# Fitting a minibinder to the strand edge of a bacterial adhesin

A glutamate sat on a loop of the target, beside a β-strand whose edge was open to pairing. The target was an adhesin from the Terrabacteria group, possibly a single domain of it, and the binder was an 81-residue miniprotein. All structures and binding outcomes here were computed, and none was tested by experiment.

Target sequence: MQVTDKALDKLEELRNTSDAGPGEGVTLVVTEDENLGLALMAPNDEDQVVEKDGDPVVIIPEPLIETLDGFVLDYVETPGQEGFTLERPNENEIVV

Starting binder: SLDIEPIGGPQVNLLRDLQGRPYRSITFEFAMRDKNDRKRPAQFFYRVPADVSEAELERLIEEKFREGYAAAERIYEQYQQ

The two are predicted to dock like this:
């Protein structure tokens, strides 16, 4: 999975406005019916970690690594609408 | 148990899937505060069909709120005081 600079900055902000402990970052989770969740957790040993300045920002749980291969985690900002998206490149008009 | 508070949502957006088909995304935000008053956020994005009626959308919003609250509880259970 790729994480855009916008998404990485917003996820870092989410971590920093919460009381994250050392080594904690924003973990992707799958809820019922394959919906997306974001939660503050520490990585497991086999998880994929996207770092910024050597600190975890985004954690992709090991079971999701292959499923999310080729996906882009982005953050959309339009007037009155903003949020995270998780899509393959070039197919989506994104509104949160 | 956990001190979970809804802090945002519902926010409904019209998005497209990988096949270009429209769907609605319902977003909720929760925060868990542990015994040391540390804030742990959770956000959930629920996909529902784009063509549901307004009445059905309201029902789905209520349903997905309960699912998101329960998911936040499950995710943060390990941080129980």
């Amino acid at each position: 999975m790729q994480v855009t600079d916008k998404a990485l900055d917003k996820l870092e902000e989410l971590r920093n406005t919460s009381d994250a402990g050392p080594g904690e970052g924003v973990t992707l989770v799958v809820t019922e019916d394959e919906n997306l969740g974001l939660a503050l957790m520490a990585p497991n040993d086999e998880d994929q970690v996207v770092e910024k300045d050597g600190d975890p920002v985004v954690i992709i749980p090991e079971p999701l690594i292959e499923t999310l291969d080729g996906f882009v985690l982005d953050y959309v900002e339009t007037p009155g609408q903003e949020g995270f998206t998780l899509e393959r490149p070039n197919e989506n008009e994104i509104v949160v | 148990s956990l001190d979970i508070e809804p802090i945002g949502g519902p926010q409904v957006n019209l998005l497209r899937d990988l096949q270009g088909r429209p769907y609605r995304s319902i977003t909720f935000e929760f925060a868990m505060r542990d015994k040391n008053d540390r804030k742990r956020p959770a956000q959930f994005f629920y996909r529902v069909p784009a063509d549901v009626s307004e009445a059905e959308l309201e029902r789905l919003i209520e349903e997905k709120f309960r699912e998101g609250y329960a998911a936040a509880e499950r995710i943060y259970e390990q941080y129980q005081q």

The binder's third strand paired with the target's, joining Gln43 to target Leu38 and Phe45 to target Leu36 through their backbones. The preceding binder loop reached target Asp19 and the glutamate, Glu24, while the binder's helix lay against target Val29, Ala39 and Met41. Each variant was compared with its parent, the best design up to that point.

## 1. R40F

With R40F, the binder was predicted to hold the target far more loosely. Binder Arg40 had formed a salt bridge with target Glu24, which an uncharged ring cannot do. The variant had no reliable docked structure.

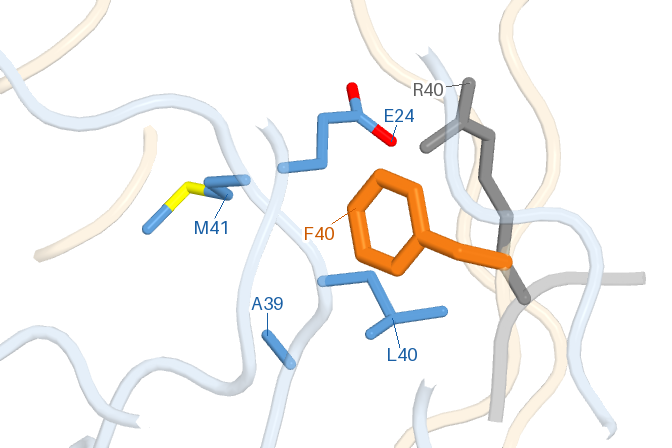
R40F near target Glu24, Ala39, Leu40 and Met41, with the old side chain gray, the new one orange and target residues blue. The close-ups each come from a single predicted structure, whose polar contacts are dashed; only those that persist from model to model count as bonds in the text.

## 2. R38H and F44R

Predicted affinity fell sharply with R38H and F44R. Binder Arg38 had rested on target Asp19, and Phe44 on target Thr31 and Gly37. No convincing complex emerged. Putting a charge where a flat ring had covered the strand was plausibly costly, but neither substitution was tried alone.

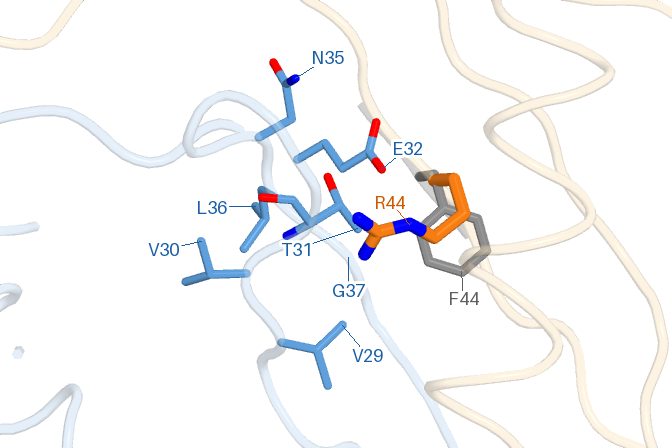
F44R, overlaid on the parent's pose, near target Thr31 and Gly37.

## 3. K39M and R47K

Computed binding after K39M and R47K was weaker. Binder Lys39 had made a backbone hydrogen bond to target Asp19, which methionine scarcely reached. Binder Lys47 kept arginine's backbone bond to target Asn35 and added a salt bridge to target Glu87, where binder Asp17 also settled. The loss at Asp19 may have outweighed these gains.

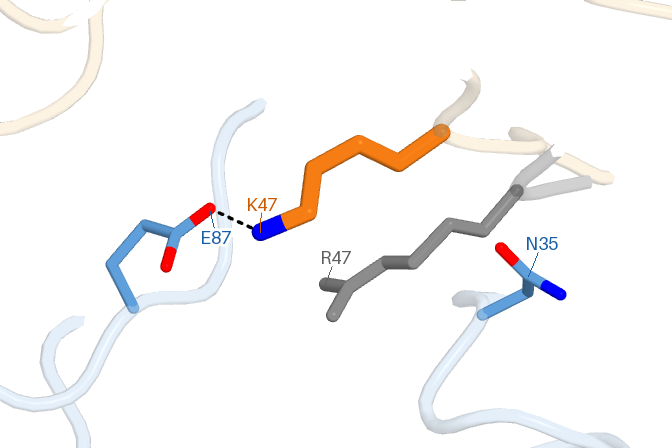
R47K beside target Asn35 and Glu87.

## 4. R40Y

The binder with R40Y was expected to bind far less avidly than the parent, and it found no dependable pose. Tyrosine can donate a hydrogen bond but cannot replace the salt bridge to target Glu24. Both aromatic results suggested a need for positive charge, a flexible side chain or both.

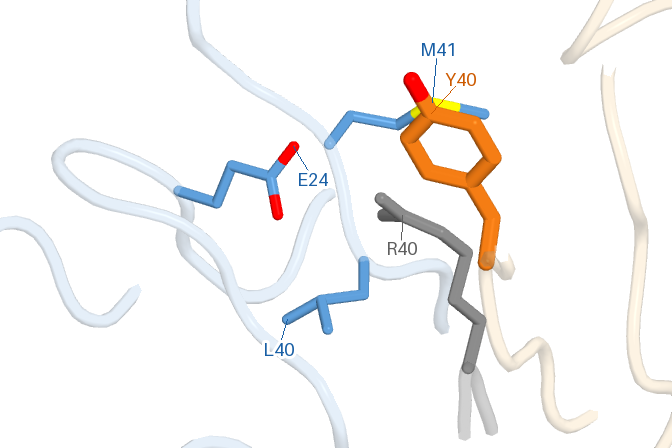
R40Y near target Glu24, Leu40 and Met41.

## 5. Y46H

Y46H raised predicted binding. Binder His46 packed on target Asn35, as tyrosine had. Elsewhere, binder Tyr79 gained a hydrogen bond to the backbone of target Leu40, and Ile75 lost contact with target Val29. The smaller polar ring may have let the binder seat better. This variant became the parent.

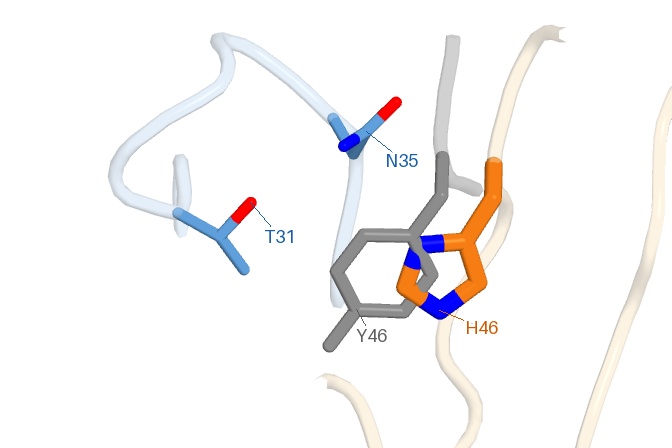
Y46H beside target Thr31 and Asn35.

## 6. K39Q and F45K

Once K39Q and F45K were introduced, modelled binding was much looser, with no credible pose. Binder Lys39 had bonded to target Asp19. Binder Phe45 had paired with target Leu36 and packed among target Leu36, Leu38 and Phe84. Lysine would suit that hydrophobic patch poorly, although its effect could not be separated from that of K39Q.

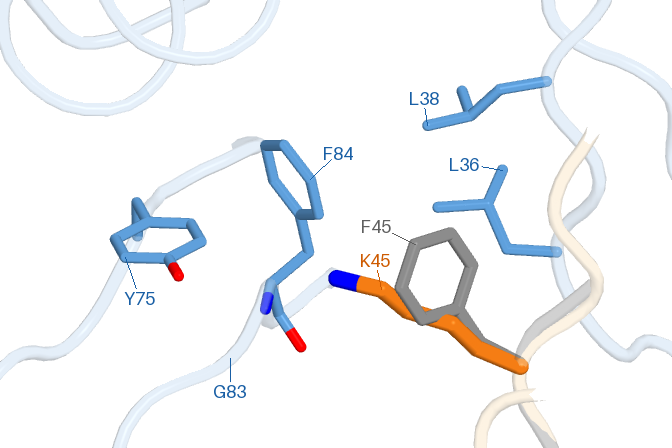
F45K, overlaid on the parent's pose, near target Leu36, Leu38 and Phe84.

## 7. H46A

Predicted affinity dropped steeply with H46A. Alanine only grazed target Asn35, and binder Lys39 lost its hold on target Asp19. New contacts, including binder Phe44 with target Asn35 and binder Leu18 with target Glu87, did not compensate. Position 46 apparently needed enough side chain to cover the asparagine.

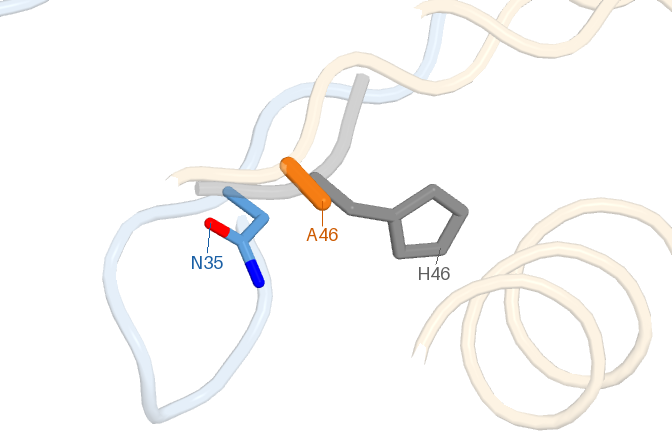
H46A beside target Asn35.

## 8. P41I

Binding after P41I was predicted to be weaker. Binder Pro41 had packed on target Ser18. Isoleucine reached target Leu14 and Thr17 and made a backbone hydrogen bond to Ser18, while binder Lys39 stopped packing on target Asp19. The added contacts brought no benefit, perhaps because a β-branched side chain fitted the loop poorly.

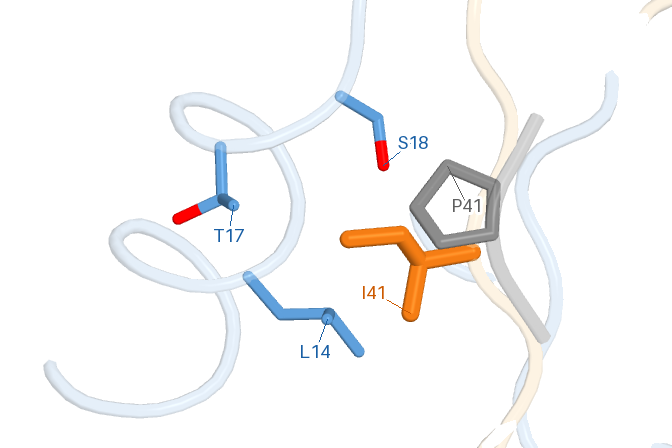
P41I near target Leu14, Thr17 and Ser18.

## 9. A42S

The binder with A42S was expected to bind much less avidly, and it could not be placed reliably. Binder Ala42 had only brushed target Leu38 and Ala39. A hydroxyl might have been unwelcome in this nonpolar spot, but such light contacts did not explain so large a loss.

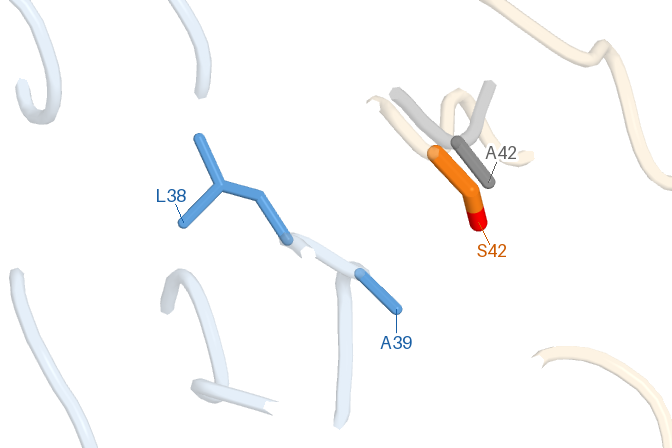
A42S near target Leu38 and Ala39.

## 10. H46Y and E67N

H46Y with E67N sent predicted binding far below the parent's. Binder Tyr46 packed on target Thr31 and Asn35. Binder Asn67 removed glutamate's like-charge approach to target Asp33 but hardly touched it. Binder Lys64 gained a salt bridge to Asp33, while Asn13 lost its hydrogen bond to target Glu82. Undoing the helpful Y46H probably accounted for part of the decline.

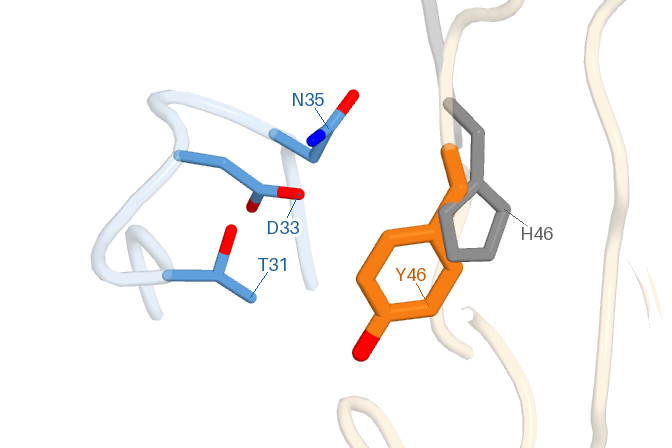
H46Y near target Thr31, Asp33 and Asn35.

## 11. I4V and E67N

With I4V and E67N, the binder was modelled as holding the target far more loosely. Binder position 4 had no steady target contact before or after. Binder Asn67 hydrogen-bonded to target Asp33, an apparent improvement on two neighbouring acids, but Lys39 lost its contacts with target Asp19. Relieving a local repulsion had not ensured a better interface, though either substitution could have been responsible.

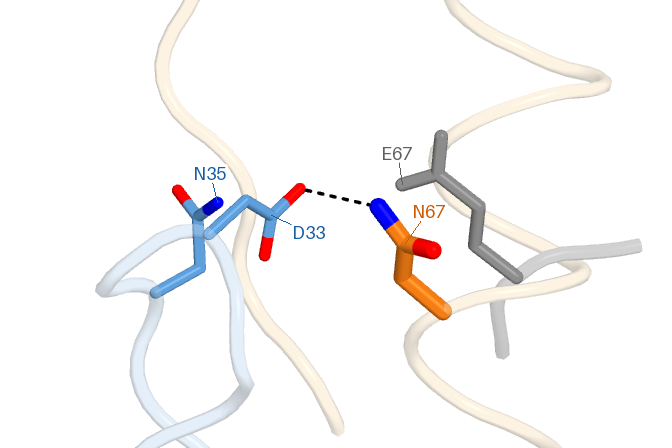
E67N beside target Asp33 and Asn35.

## 12. I75P

Computed affinity fell heavily with I75P, and no trustworthy pose remained. Binder Ile75 had packed on target Ala39 from within the helix. Proline lacks the amide hydrogen that a helix needs, so it probably distorted the scaffold as well as removing a hydrophobic contact.

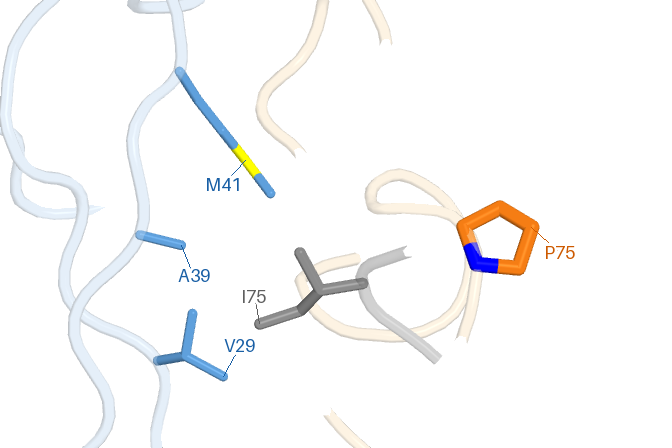
I75P, overlaid on the parent's pose, near target Val29, Ala39 and Met41.

## 13. P41L

Predicted binding after P41L was about the same. Like isoleucine, binder Leu41 reached target Leu14 and Thr17 and bonded to Ser18. It also paired with the backbone of target Leu40, but binder Tyr79 lost its hydrogen bond there. Gains and losses seemed to cancel, and the parent kept proline.

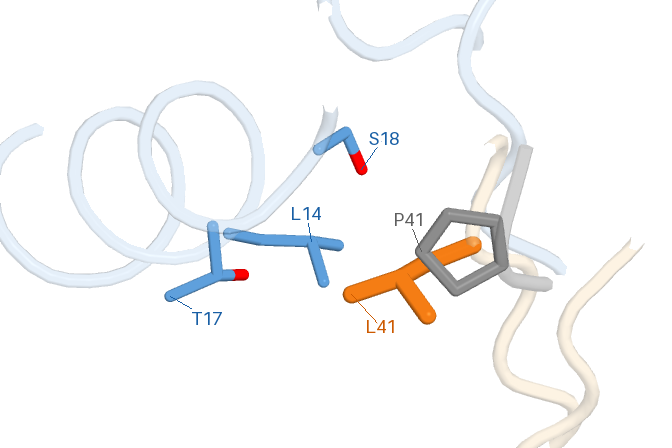
P41L near target Leu14, Thr17 and Ser18.

## 14. N13K and R40K

The binder with N13K and R40K was expected to bind far more avidly than the parent. Binder Lys13 kept asparagine's packing and hydrogen bond to the backbone of target Glu82, now placing a positive charge near that acid. Binder Lys40 preserved the salt bridge to target Glu24 and added packing on target Leu40.

Binder Leu18 gained a backbone bond to target Glu87 and Arg38 reached target Gly21, although contacts with target Ser18 and Asp19 thinned. Both lysines suited the acidic surface, but neither could be credited alone. Both were carried forward in the new parent.

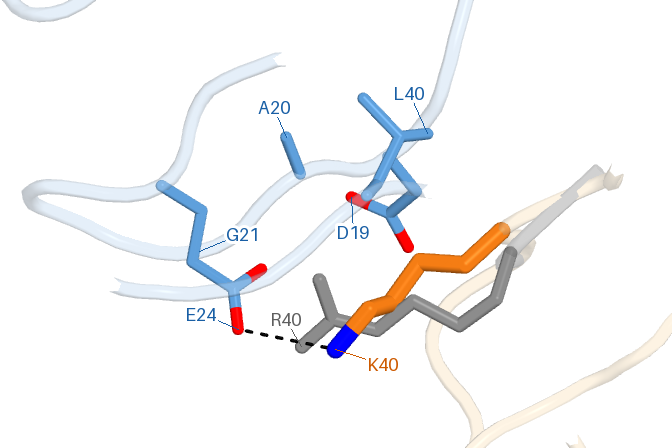
R40K near target Asp19, Gly21, Glu24 and Leu40.

## 15. R38Y and Q78D

R38Y with Q78D lowered predicted binding greatly. Binder Arg38 had lain on target Asp19 and Gly21, whereas tyrosine made no lasting contact. Binder Asp78 still packed on target Met41, but Ile75 lost that contact and Phe45 left target Phe84. Trading a positive charge away and adding a negative one probably suited this acidic target poorly.

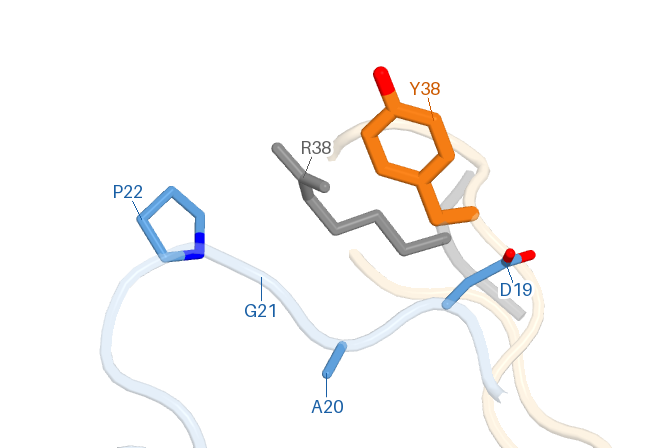
R38Y near target Asp19, Ala20, Gly21 and Pro22.

## 16. K39Y

Once K39Y was introduced, predicted binding was far looser and the pose became uncertain. Binder Lys39 had paired with target Asp19 through the backbone, which tyrosine could in principle also do. The lysine's charge or its influence on loop shape may therefore have mattered, consistent with the variants carrying methionine and glutamine here.

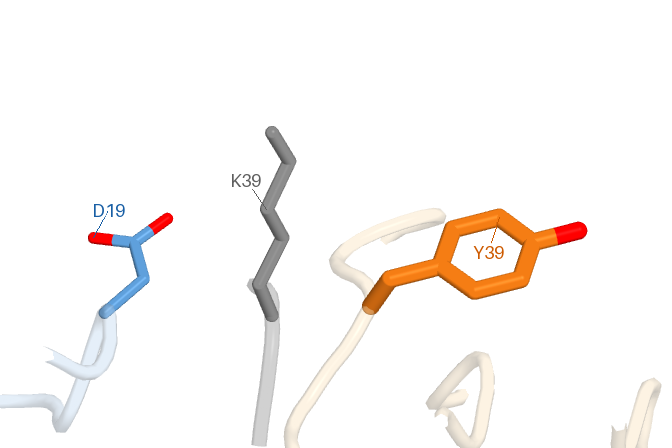
K39Y, overlaid on the parent's pose, near target Asp19.

## 17. P41I and E67D

Modelled affinity declined with P41I and E67D. Proline had only skimmed the target in this parent, whereas binder Ile41 packed on target Thr17 and bonded to Ser18. Binder Asp67 remained close to the like charge of target Asp33. Binder Lys40 stopped packing on target Leu40, and Gln78 and Tyr79 left target Met41, suggesting that the interface had shifted.

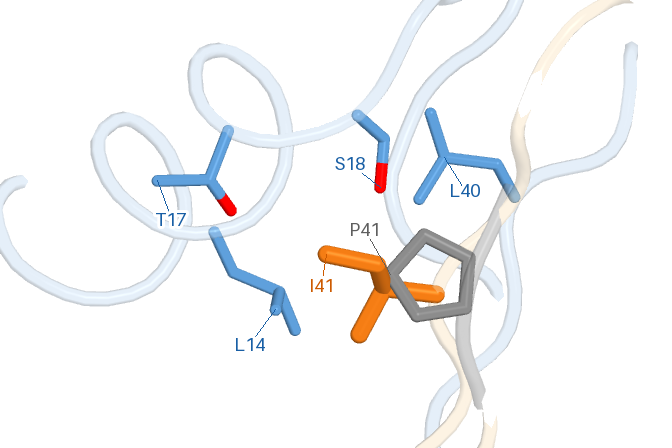
P41I near target Leu14, Thr17, Ser18 and Leu40.

## 18. E67D

Computed binding after E67D alone was essentially unchanged. The shorter acid still sat near target Asp33, and no other contacts changed. This pointed to isoleucine as the likelier cause of the previous decline. The parent was retained.

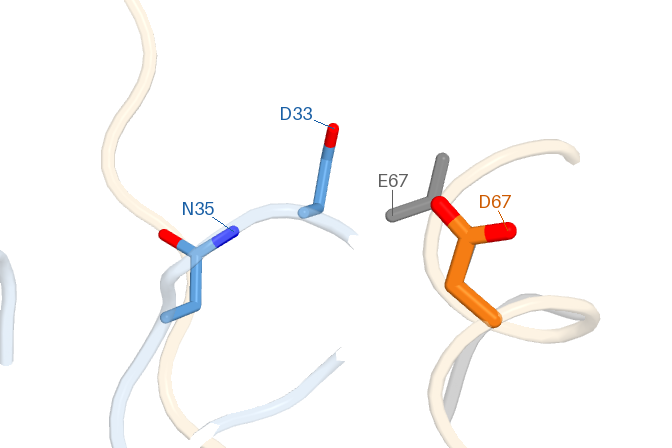
E67D beside target Asp33 and Asn35.

## 19. P41I

The binder with P41I alone was expected to bind far less avidly than the parent. Binder Ile41 packed on target Ser18, which proline had barely met, and the contacts did not explain the loss. Every variant with isoleucine here had fallen behind while leucine had been tolerated, hinting that branching next to the backbone was the difficulty.

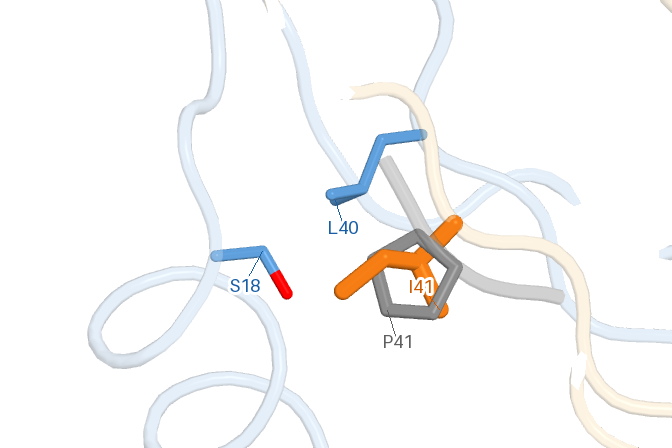
P41I near target Ser18 and Leu40.

## The final design

Variant 14, carrying N13K, R40K and Y46H, was the best overall. It was predicted to bind far better than the starting design, with a confidently modelled interface.

Final binder: SLDIEPIGGPQVKLLRDLQGRPYRSITFEFAMRDKNDRKKPAQFFHRVPADVSEAELERLIEEKFREGYAAAERIYEQYQQ

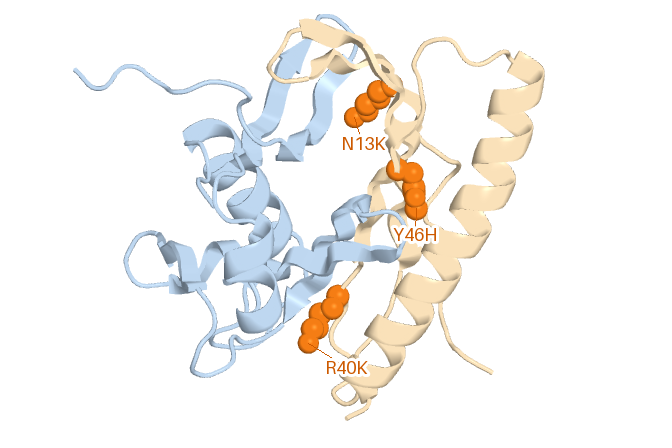
The final complex, with the target pale blue, the binder pale orange and the side chains that differ from the start as orange spheres.

## What the predictions favored

The favored binder paired its backbone with target Leu36 and Leu38 through positions 45 and 43. Phe45 filled the target's Leu36, Leu38 and Phe84 patch, and Phe44 covered target Thr31 and Gly37. At binder position 46, histidine served target Asn35 better than tyrosine or alanine. On the helix, Ile75, Gln78 and Tyr79 gathered around target Met41.

Around this core, the predictions favored flexible, positive side chains facing the target's acids: Arg38 and Lys39 at Asp19, Lys40 at Glu24, Lys13 at Glu82 and Lys64 at Asp33. Proline or leucine suited binder position 41, alanine suited 42, and either acid was tolerated at 67.

They disfavored aromatic rings at binder positions 39 and 40, isoleucine at 41, serine at 42, alanine at 46 and proline at 75. Charges at 44 or 45, replacements for Arg38, aspartate at 78 and asparagine at 67 also appeared only in poorer variants, but always alongside a second substitution, so the case against them was less certain.